# Mutating a nanobody against an archaeal PadR-family protein

The target is an archaeal protein containing a PadR transcription regulator N-terminal domain.

Target sequence: MTEDPKKQFVQRISRSFLDILILRLIQAEPMWGYKIIKKTESLFEIKLRHGAIYPLLNTLEAEGYARSEKITKKGRIRKVYEITPKGIQLIDAYHEVLKEQLEKLDLQKEA

Starting nanobody: EVQLVESGGGVVQPGGSLRLSCVASRITSIYDLRAWYRQTPGNQRDWLATINSKGRTDYADSVKGRFTVSRDNAKNTVYLQMNSLRPEDTALYYCRDLTYNYWGQGTLVTVSS

Modelled complex:
Amino acid sequence: MTEDPKKQFVQRISRSFLDILILRLIQAEPMWGYKIIKKTESLFEIKLRHGAIYPLLNTLEAEGYARSEKITKKGRIRKVYEITPKGIQLIDAYHEVLKEQLEKLDLQKEA
Amino acid sequence: EVQLVESGGGVVQPGGSLRLSCVASRITSIYDLRAWYRQTPGNQRDWLATINSKGRTDYADSVKGRFTVSRDNAKNTVYLQMNSLRPEDTALYYCRDLTYNYWGQGTLVTVSS
């Protein structure tokens, strides 16, 4: 099996910014943790351990970037996570930092 | 592509009220998350209020108690009721779709005596 360098780079970036990726997922749709794991693995072609995701979700909620609601579906209780206004602010800050870094690189190319 | 159209801006006296509307061009998600922002010249857009598809709301401290966000899902519309308006509320008011990250064109609110 041939390793794709782009795929490896995507995997490294995705693991480094997993909190932002989770926030972007629940920004589009509130969802429970298992669905977050499956969507992240599918979209970014990475494997996520169950024990890596739930502590991160707890931290995001404790810091106010996400909040959860318990729902009952077919006799099961599930926590559905949604983004908060503070979480949106964090995503916006992330995008501004990326934009600024790209602009700095463009100026260096002109030199 | 979703278009958001704000309306209802205008000129009012201090202490007055206005109701802004934000109509989306189509229904794109049952998890629709909308927010209101405002912007004064030379400044960043300030978040004011958010409403989720179930009607849960969040407000910035600066407008809590004076502004109320609501929605009419049948009309795909979100409203911002603004009461007890002050000169510092003068701004361009934007609607934002937080689900797909689209912005409206803005509607101007001027509060002056």
């Amino acid at each position: 099996m041939t390793e794709d360098p782009k795929k490896q780079f995507v995997q490294r970036i995705s693991r480094s910014f997993l909190d932002i990726l989770i926030l972007r997922l629940i920004q589009a749709e509130p969802m429970w943790g298992y669905k977050i794991i499956k969507k992240t693995e599918s979209l970014f072609e990475i494997k996520l351990r169950h024990g890596a995701i739930y502590p991160l979700l707890n931290t995001l909620e404790a810091e106010g970037y996400a909040r959860s609601e318990k729902i009952t579906k077919k006799g099961r209780i599930r926590k559905v996570y949604e983004i908060t206004p503070k979480g949106i602010q964090l995503i916006d800050a992330y995008h501004e930092v990326l934009k600024e870094q790209l602009e700095k690189l463009d100026l260096q190319k002109e030199a | 592509e979703v278009q958001l159209v704000e309306s209802g801006g205008g000129v009012v006296q201090p202490g007055g009220s206005l109701r802004l509307s934000c109509v989306a061009s189509r229904i794109t998600s049952i998890y629709d998350l909308r927010a209101w922002y405002r912007q004064t010249p030379g400044n960043q857009r300030d978040w004011l209020a958010t409403i989720n598809s179930k009607g849960r709301t969040d407000y910035a401290d600066s407008v809590k108690g004076r502004f109320t966000v609501s929605r009419d899902n049948a009309k795909n519309t979100v409203y911002l009721q603004m009461n007890s308006l002050r000169p510092e509320d003068t701004a361009l008011y934007y609607c934002r779709d937080l689900t797909y990250n689209y912005w409206g064109q803005g509607t101007l609110v001027t509060v002056s005596s």

Numbering is sequential along each chain, with no antibody scheme applied. Every structure and every change in binding here is computed, not measured.

The nanobody's Tyr31, in CDR1, lies against the target's Glu29 and Pro30. CDR2 faces the target's strands, with Asn52 hydrogen-bonded to Glu82 and both Arg56 and Asp58 beside Arg67. Framework Trp47 rests on the target's Pro85. From CDR3, Arg96 and Leu98 reach the target's helices at Asp92, Gln27 and Ile88. This design is our first lead, and all mutations are in the nanobody.

## 1. Positions 29, 52 and 56

We change serine 29 to tyrosine, asparagine 52 to arginine and arginine 56 to serine. Ser29 grazes the target's Ala28, Asn52 bonds to its Glu82, and Arg56 lies against its like-charged Arg67.

This variant is predicted to bind more weakly than the current lead. Arg52 forms a salt bridge with the target's Glu82 and a hydrogen bond to its Ile83 backbone, but sits close to Arg67. Tyr29 and Ser56 make no lasting contact. The repulsion may simply have moved, while the packing from position 56 is lost.

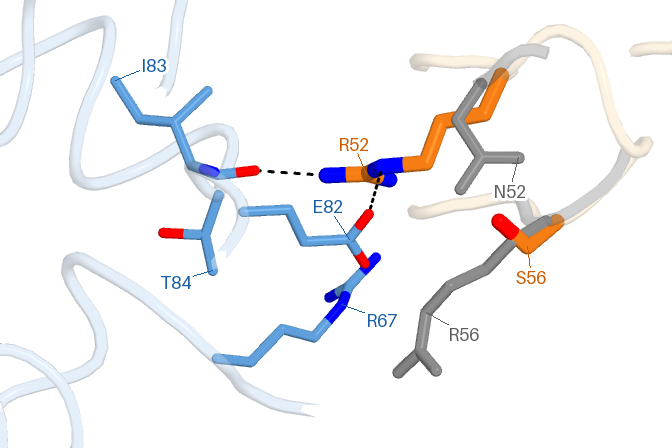
Asparagine 52 to arginine and arginine 56 to serine near the target's Arg67, Glu82 and Ile83, with old side chains gray, new ones orange and target residues blue. Throughout, dashed lines are the polar contacts of just the one model drawn; a bond that most other predictions lack is treated as absent in the text.

## 2. Positions 29, 50 and 99

This design takes serine 29 to tyrosine, threonine 50 to isoleucine and threonine 99 to leucine. The originals only brush the target, at Ala28, Pro85 and Gln27–Ala28 respectively.

The modelled interface is plausibly far less stable, and no reliable pose emerges. Tyr29 still allowed docking in design 1, so suspicion falls on Ile50 or Leu99, which both replace a hydroxyl with hydrophobic bulk.

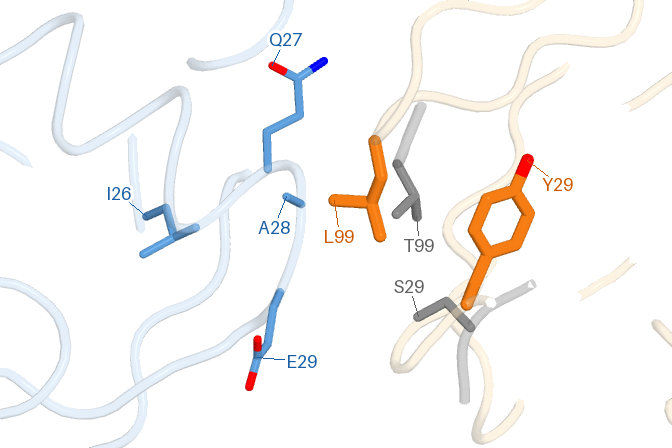
Threonine 99 to leucine and serine 29 to tyrosine, overlaid on the lead's pose beside target residues Ile26 to Glu29.

## 3. Positions 58, 96 and 98

Next come aspartate 58 to serine, arginine 96 to lysine and leucine 98 to threonine. Asp58 and Arg96 form salt bridges with the target's Arg67 and Asp92. Leu98 covers the target's Ile88, and its backbone hydrogen-bonds to Gln27.

The prediction flags a possible large loss of affinity, with no settled placement. Serine drops a charge, lysine shortens the reach and threonine offers less nonpolar surface; any could contribute.

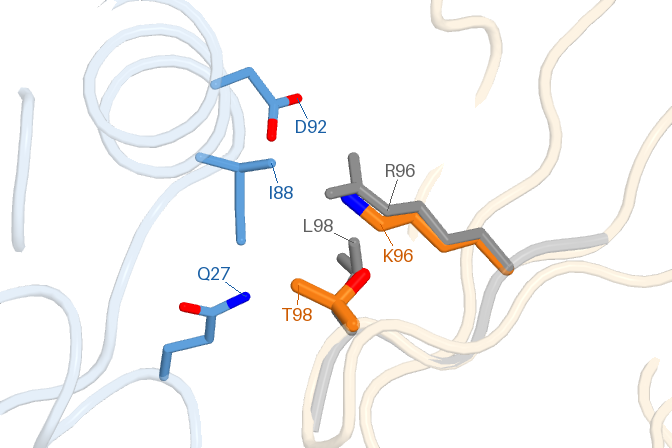
Leucine 98 to threonine and arginine 96 to lysine, overlaid on the lead's pose near the target's Gln27, Ile88 and Asp92.

## 4. Positions 29, 58 and 98

We try serine 29 to glutamine, aspartate 58 to valine and leucine 98 to glutamate. Ser29 skims the target's Ala28, Asp58 meets its Arg67 and Pro85, and Leu98 its Gln27 and Ile88.

These mutations severely compromise predicted affinity, leaving the docking uncertain. Valine cannot pair with the target's Arg67, and a carboxylate probably suits its Ile88 poorly.

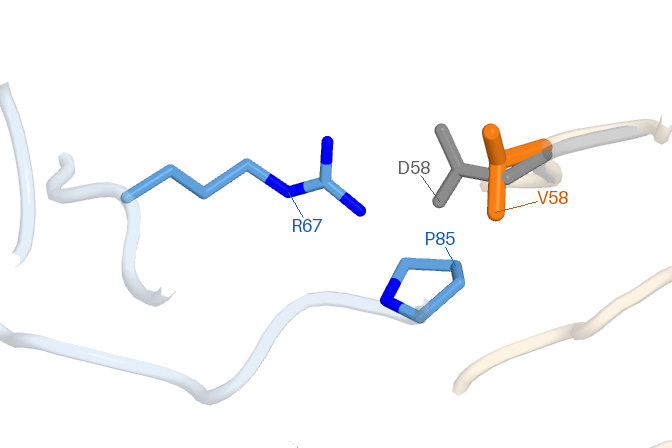
Aspartate 58 to valine, overlaid on the lead's pose by the target's Arg67 and Pro85.

## 5. Positions 54 and 58

Both mutations fall in CDR2: lysine 54 to aspartate and aspartate 58 to glutamate. Lys54 has no regular partner, while Asp58 pairs with the target's Arg67.

The variant is computed to be a much weaker binder than the current lead, without a credible pose. The existing contacts don't explain this. The charge reversal is the more drastic change, and might be unwelcome near the target's acidic strand residues.

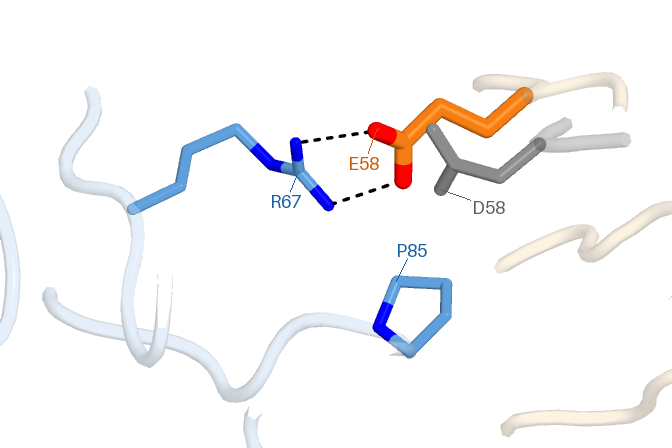
Aspartate 58 to glutamate beside the target's Arg67 and Pro85.

## 6. Positions 54, 98 and 99

Here we change lysine 54 to glutamate, leucine 98 to isoleucine and threonine 99 to aspartate. Only Leu98 is firmly engaged, at the target's Gln27 and Ile88.

The predicted interface looks far less stable, and its geometry is unresolved. Two new acids approach a surface already carrying several glutamates, and isoleucine's branching near the backbone may also disturb CDR3.

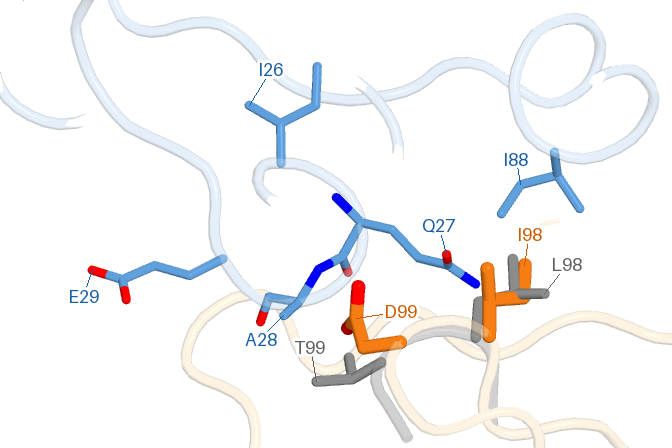
Leucine 98 to isoleucine and threonine 99 to aspartate, overlaid on the lead's pose near the target's Ile26 to Glu29 and Ile88.

## 7. Positions 31, 33 and 98

The mutations are tyrosine 31 to glycine, leucine 33 to threonine and leucine 98 to glutamine. Tyr31 covers the target's Glu29 and Pro30, Leu33 just reaches its Ile83, and Leu98 rests on its Ile88.

A steep possible drop in affinity is predicted, with no dependable complex. All three give up hydrophobic surface, a likely shared cause.

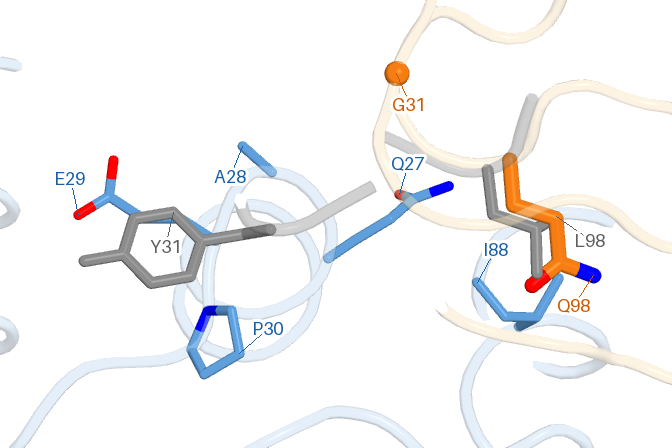
Leucine 98 to glutamine and tyrosine 31 to glycine near the target's Gln27 to Pro30 and Ile88.

## 8. Positions 31, 52 and 98

Now we take tyrosine 31 to leucine, asparagine 52 to tyrosine and leucine 98 to isoleucine. The originals contact the target's Glu29–Pro30, Glu82, and Gln27 and Ile88 respectively.

Together they badly compromise expected affinity, and the model finds no clear pose. Losing the flat ring at 31, crowding position 52 and reshaping 98 are all candidates.

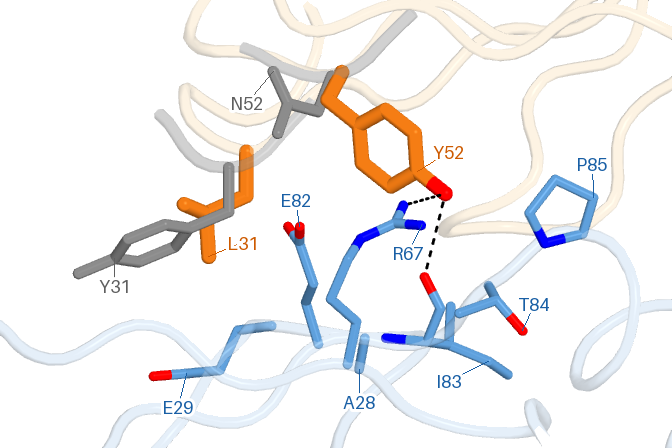
Asparagine 52 to tyrosine and tyrosine 31 to leucine among the target's Ala28, Glu29, Arg67 and Glu82 to Pro85.

## 9. Positions 31 and 99

This design pairs tyrosine 31 to aspartate with threonine 99 to leucine. Both originals face one stretch of the target, Tyr31 at Glu29–Pro30 and Thr99 lightly at Gln27–Ala28.

It is predicted to be a far weaker binder than the current lead, and cannot be placed reliably. Aspartate would put like charge beside the target's Glu29, though Leu99 remains a suspect.

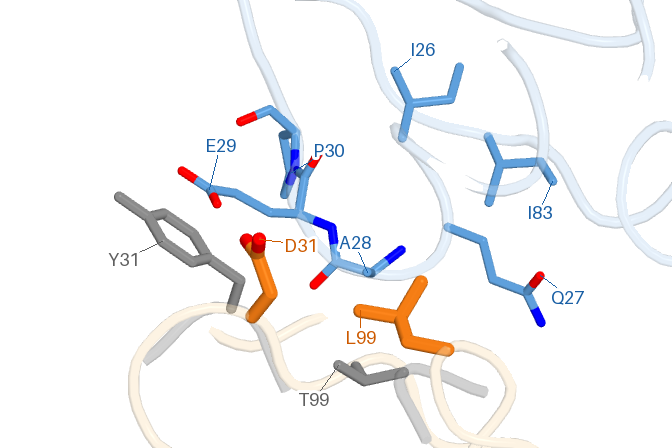
Tyrosine 31 to aspartate and threonine 99 to leucine, overlaid on the lead's pose near the target's Ile26 to Pro30 and Ile83.

## 10. Positions 31, 58 and 99

We combine tyrosine 31 to isoleucine, aspartate 58 to glutamate and threonine 99 to leucine. The originals meet the target's Glu29–Pro30, Arg67 and Pro85, and, faintly, Gln27–Ala28.

The computed interface is plausibly much less stable, again with no trustworthy arrangement. Hydrophobicity alone may not suffice at 31, but the recurring Leu99 clouds that reading.

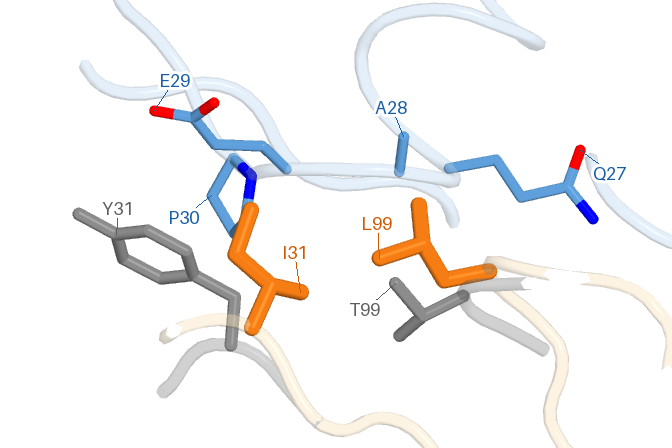
Tyrosine 31 to isoleucine and threonine 99 to leucine, overlaid on the lead's pose beside the target's Gln27 to Pro30.

## 11. Positions 31 and 96

Next are tyrosine 31 to aspartate and arginine 96 to histidine. Tyr31 lies on the target's Glu29 and Pro30, and Arg96 pairs with its Asp92.

The prediction flags a possible major affinity loss and yields no convincing pose. Histidine is short and mostly neutral, so the salt bridge probably goes along with the tyrosine's packing.

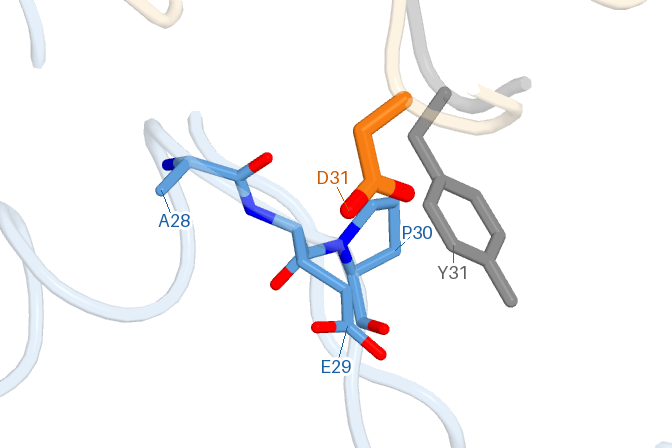
Tyrosine 31 to aspartate, overlaid on the lead's pose by the target's Ala28, Glu29 and Pro30.

## 12. Positions 31, 58 and 98

We change tyrosine 31 to histidine, aspartate 58 to glutamate and leucine 98 to tyrosine. The originals engage the target's Glu29–Pro30, Arg67 and Pro85, and Gln27 and Ile88.

These mutations spare predicted affinity, leaving it about level, and the current lead stays. His31 and Tyr98 keep their predecessors' contacts, suggesting that rings fit both sites. Glu58 still touches the target's Pro85 but loses the salt bridge, so that pairing seems dispensable here.

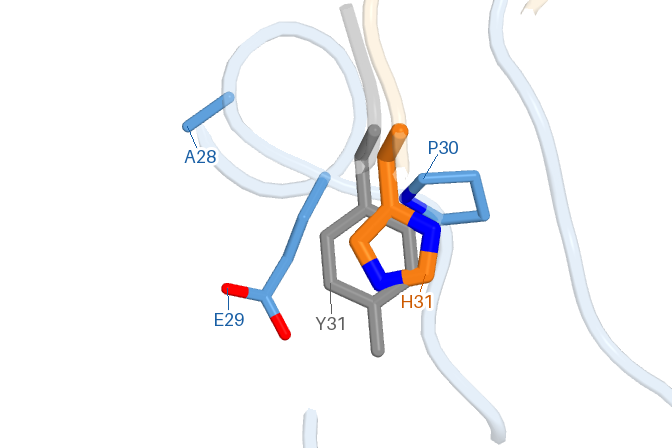
Tyrosine 31 to histidine against the target's Ala28, Glu29 and Pro30.

## 13. Positions 33, 58 and 99

This design has leucine 33 to tyrosine, aspartate 58 to glutamate and threonine 99 to asparagine. Leu33 skims the target's Ile83, Asp58 pairs with its Arg67, and Thr99 brushes its Gln27 and Ala28.

The variant is predicted to bind more strongly and becomes the current lead, with all three mutations kept. Tyr33 packs against the target's Ile83 and hydrogen-bonds to its backbone. Asn99 bonds to the target's backbone at Gln27 and Ala28, resting on the latter. Glu58 retains the salt bridge this time. The nanobody's Thr50 also settles onto Pro85, and its Asn101 bonds to Gln27. The gain probably comes from turning glancing contacts into hydrogen bonds with exposed backbone.

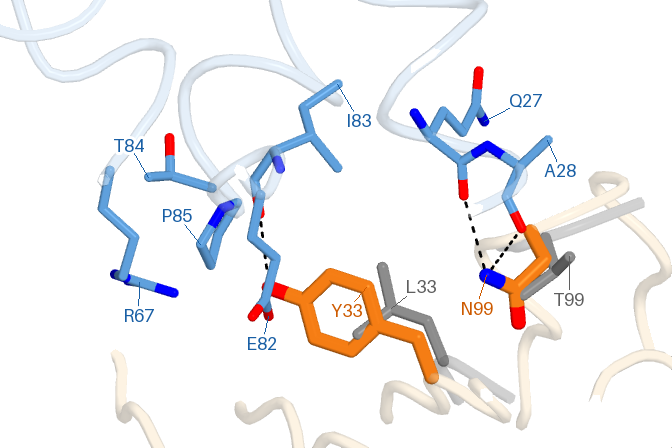
Leucine 33 to tyrosine and threonine 99 to asparagine among the target's Gln27, Ala28, Arg67 and Glu82 to Pro85.

## 14. Positions 33, 56 and 100

We try tyrosine 33 to asparagine, arginine 56 to alanine and tyrosine 100 to phenylalanine. Tyr33 holds the target's Ile83, Arg56 leans on its Arg67, and Tyr100 grazes its Ala28.

The modelled interface is plausibly far less stable than the current lead's, with no firm pose. Asparagine is probably too short to replace Tyr33, and trimming Arg56 again accompanies a loss, although neither is tested alone.

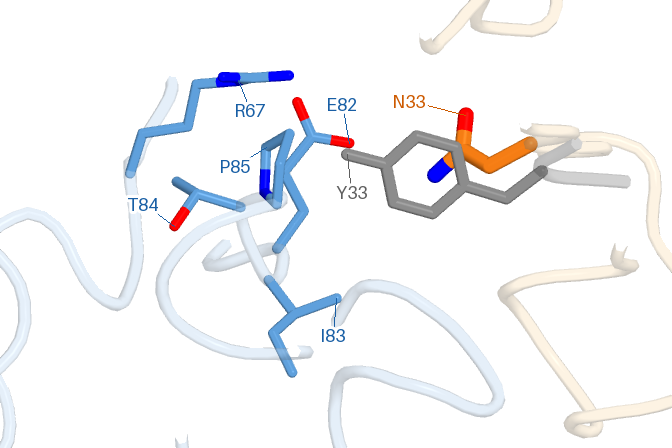
Tyrosine 33 to asparagine near the target's Arg67 and Glu82 to Pro85.

## 15. Positions 98 and 99

In CDR3 we change leucine 98 to phenylalanine and asparagine 99 to arginine. Leu98 contacts the target's Gln27 and Ile88, and Asn99 its Gln27–Ala28 backbone.

The prediction flags a possible affinity gain, and both mutations enter the current lead. Phe98 keeps the backbone bond and spans the target's Pro85 and Ile88. Arg99 bonds to the target's backbone at Ile26 and Gln27, lies along Ala28 and Pro30, and forms a salt bridge with Glu82, which the nanobody's Tyr33 now also touches. Broader hydrophobic cover and a long, positive hydrogen-bond donor could both help.

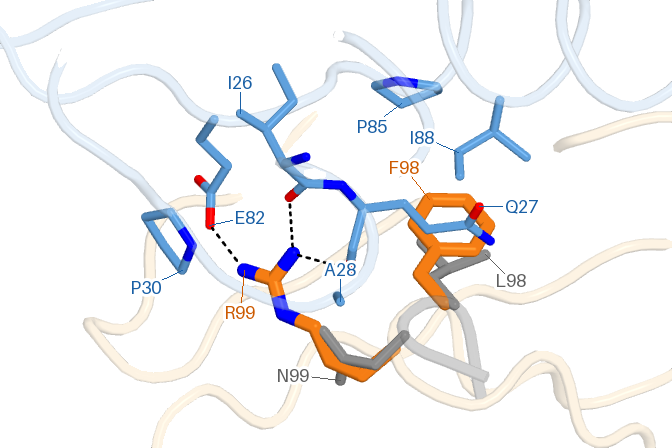
Asparagine 99 to arginine and leucine 98 to phenylalanine near the target's Ile26 to Ala28, Pro30, Glu82, Pro85 and Ile88.

## 16. Positions 28, 50 and 58

Here we take threonine 28 to isoleucine, threonine 50 to serine and glutamate 58 back to aspartate. Thr28 has no persistent contact, Thr50 rests on the target's Pro85, and Glu58 meets its Arg67 and Pro85.

These mutations boost predicted affinity over the current lead and are all kept. Ile28 still has no partner, Ser50 only brushes the target's Pro85, and Asp58 makes the same contacts as glutamate. Those contacts don't account for the gain.

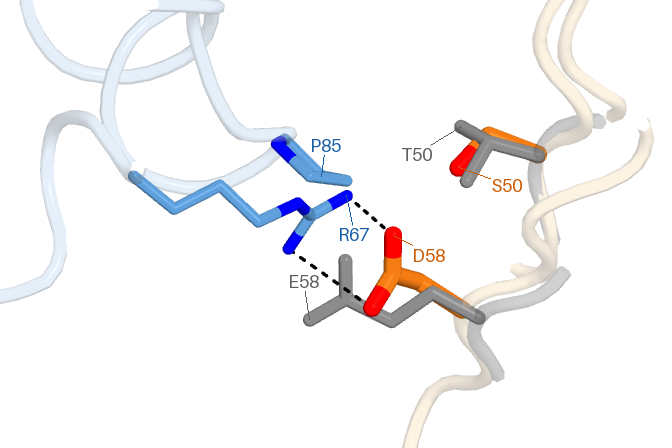
Glutamate 58 to aspartate and threonine 50 to serine beside the target's Arg67 and Pro85.

## The resulting design and what the target wants

Design 16 is the best overall, predicted to bind far better than the start, with a confidently modelled interface. It differs by Ile28, Tyr33, Ser50, Phe98 and Arg99. Its unchanged Lys54 now forms a salt bridge with the target's Glu69.

Final nanobody: EVQLVESGGGVVQPGGSLRLSCVASRIISIYDYRAWYRQTPGNQRDWLASINSKGRTDYADSVKGRFTVSRDNAKNTVYLQMNSLRPEDTALYYCRDFRYNYWGQGTLVTVSS

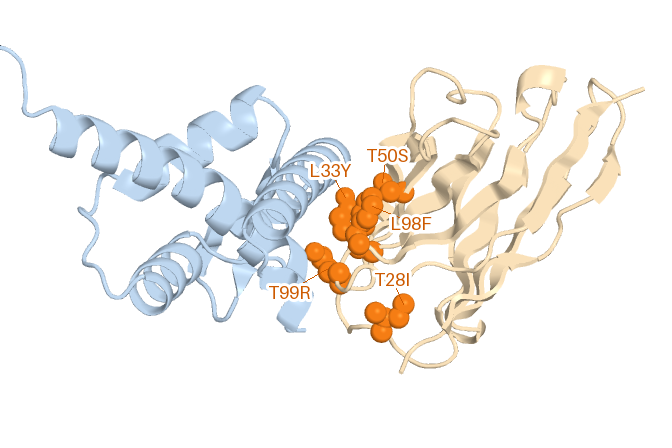
The final complex, target pale blue and nanobody pale orange, with side chains that differ from the start as orange spheres.

Because mutations always came in groups, preferences at single positions are inferences. The predictions favor rings on the target's nonpolar patches: tyrosine or histidine at nanobody position 31 over Pro30, tyrosine at 33 reaching Ile83 and its backbone, and phenylalanine at 98 across Pro85 and Ile88, with Trp47 also on Pro85. Position 99 appears to want a hydrogen-bond donor for the target's Ile26–Ala28 backbone, especially arginine, which also reaches Glu82.

Around this core they favor complementary charges: the nanobody's Lys54, Arg96 and an acid at 58, facing the target's Glu69, Asp92 and Arg67. They argue against acids at 31, 54 or 99, leucine at 99, small or aliphatic residues at 31, polar non-aromatic or beta-branched residues at 98, and shortening Tyr33, Arg56 or Arg96.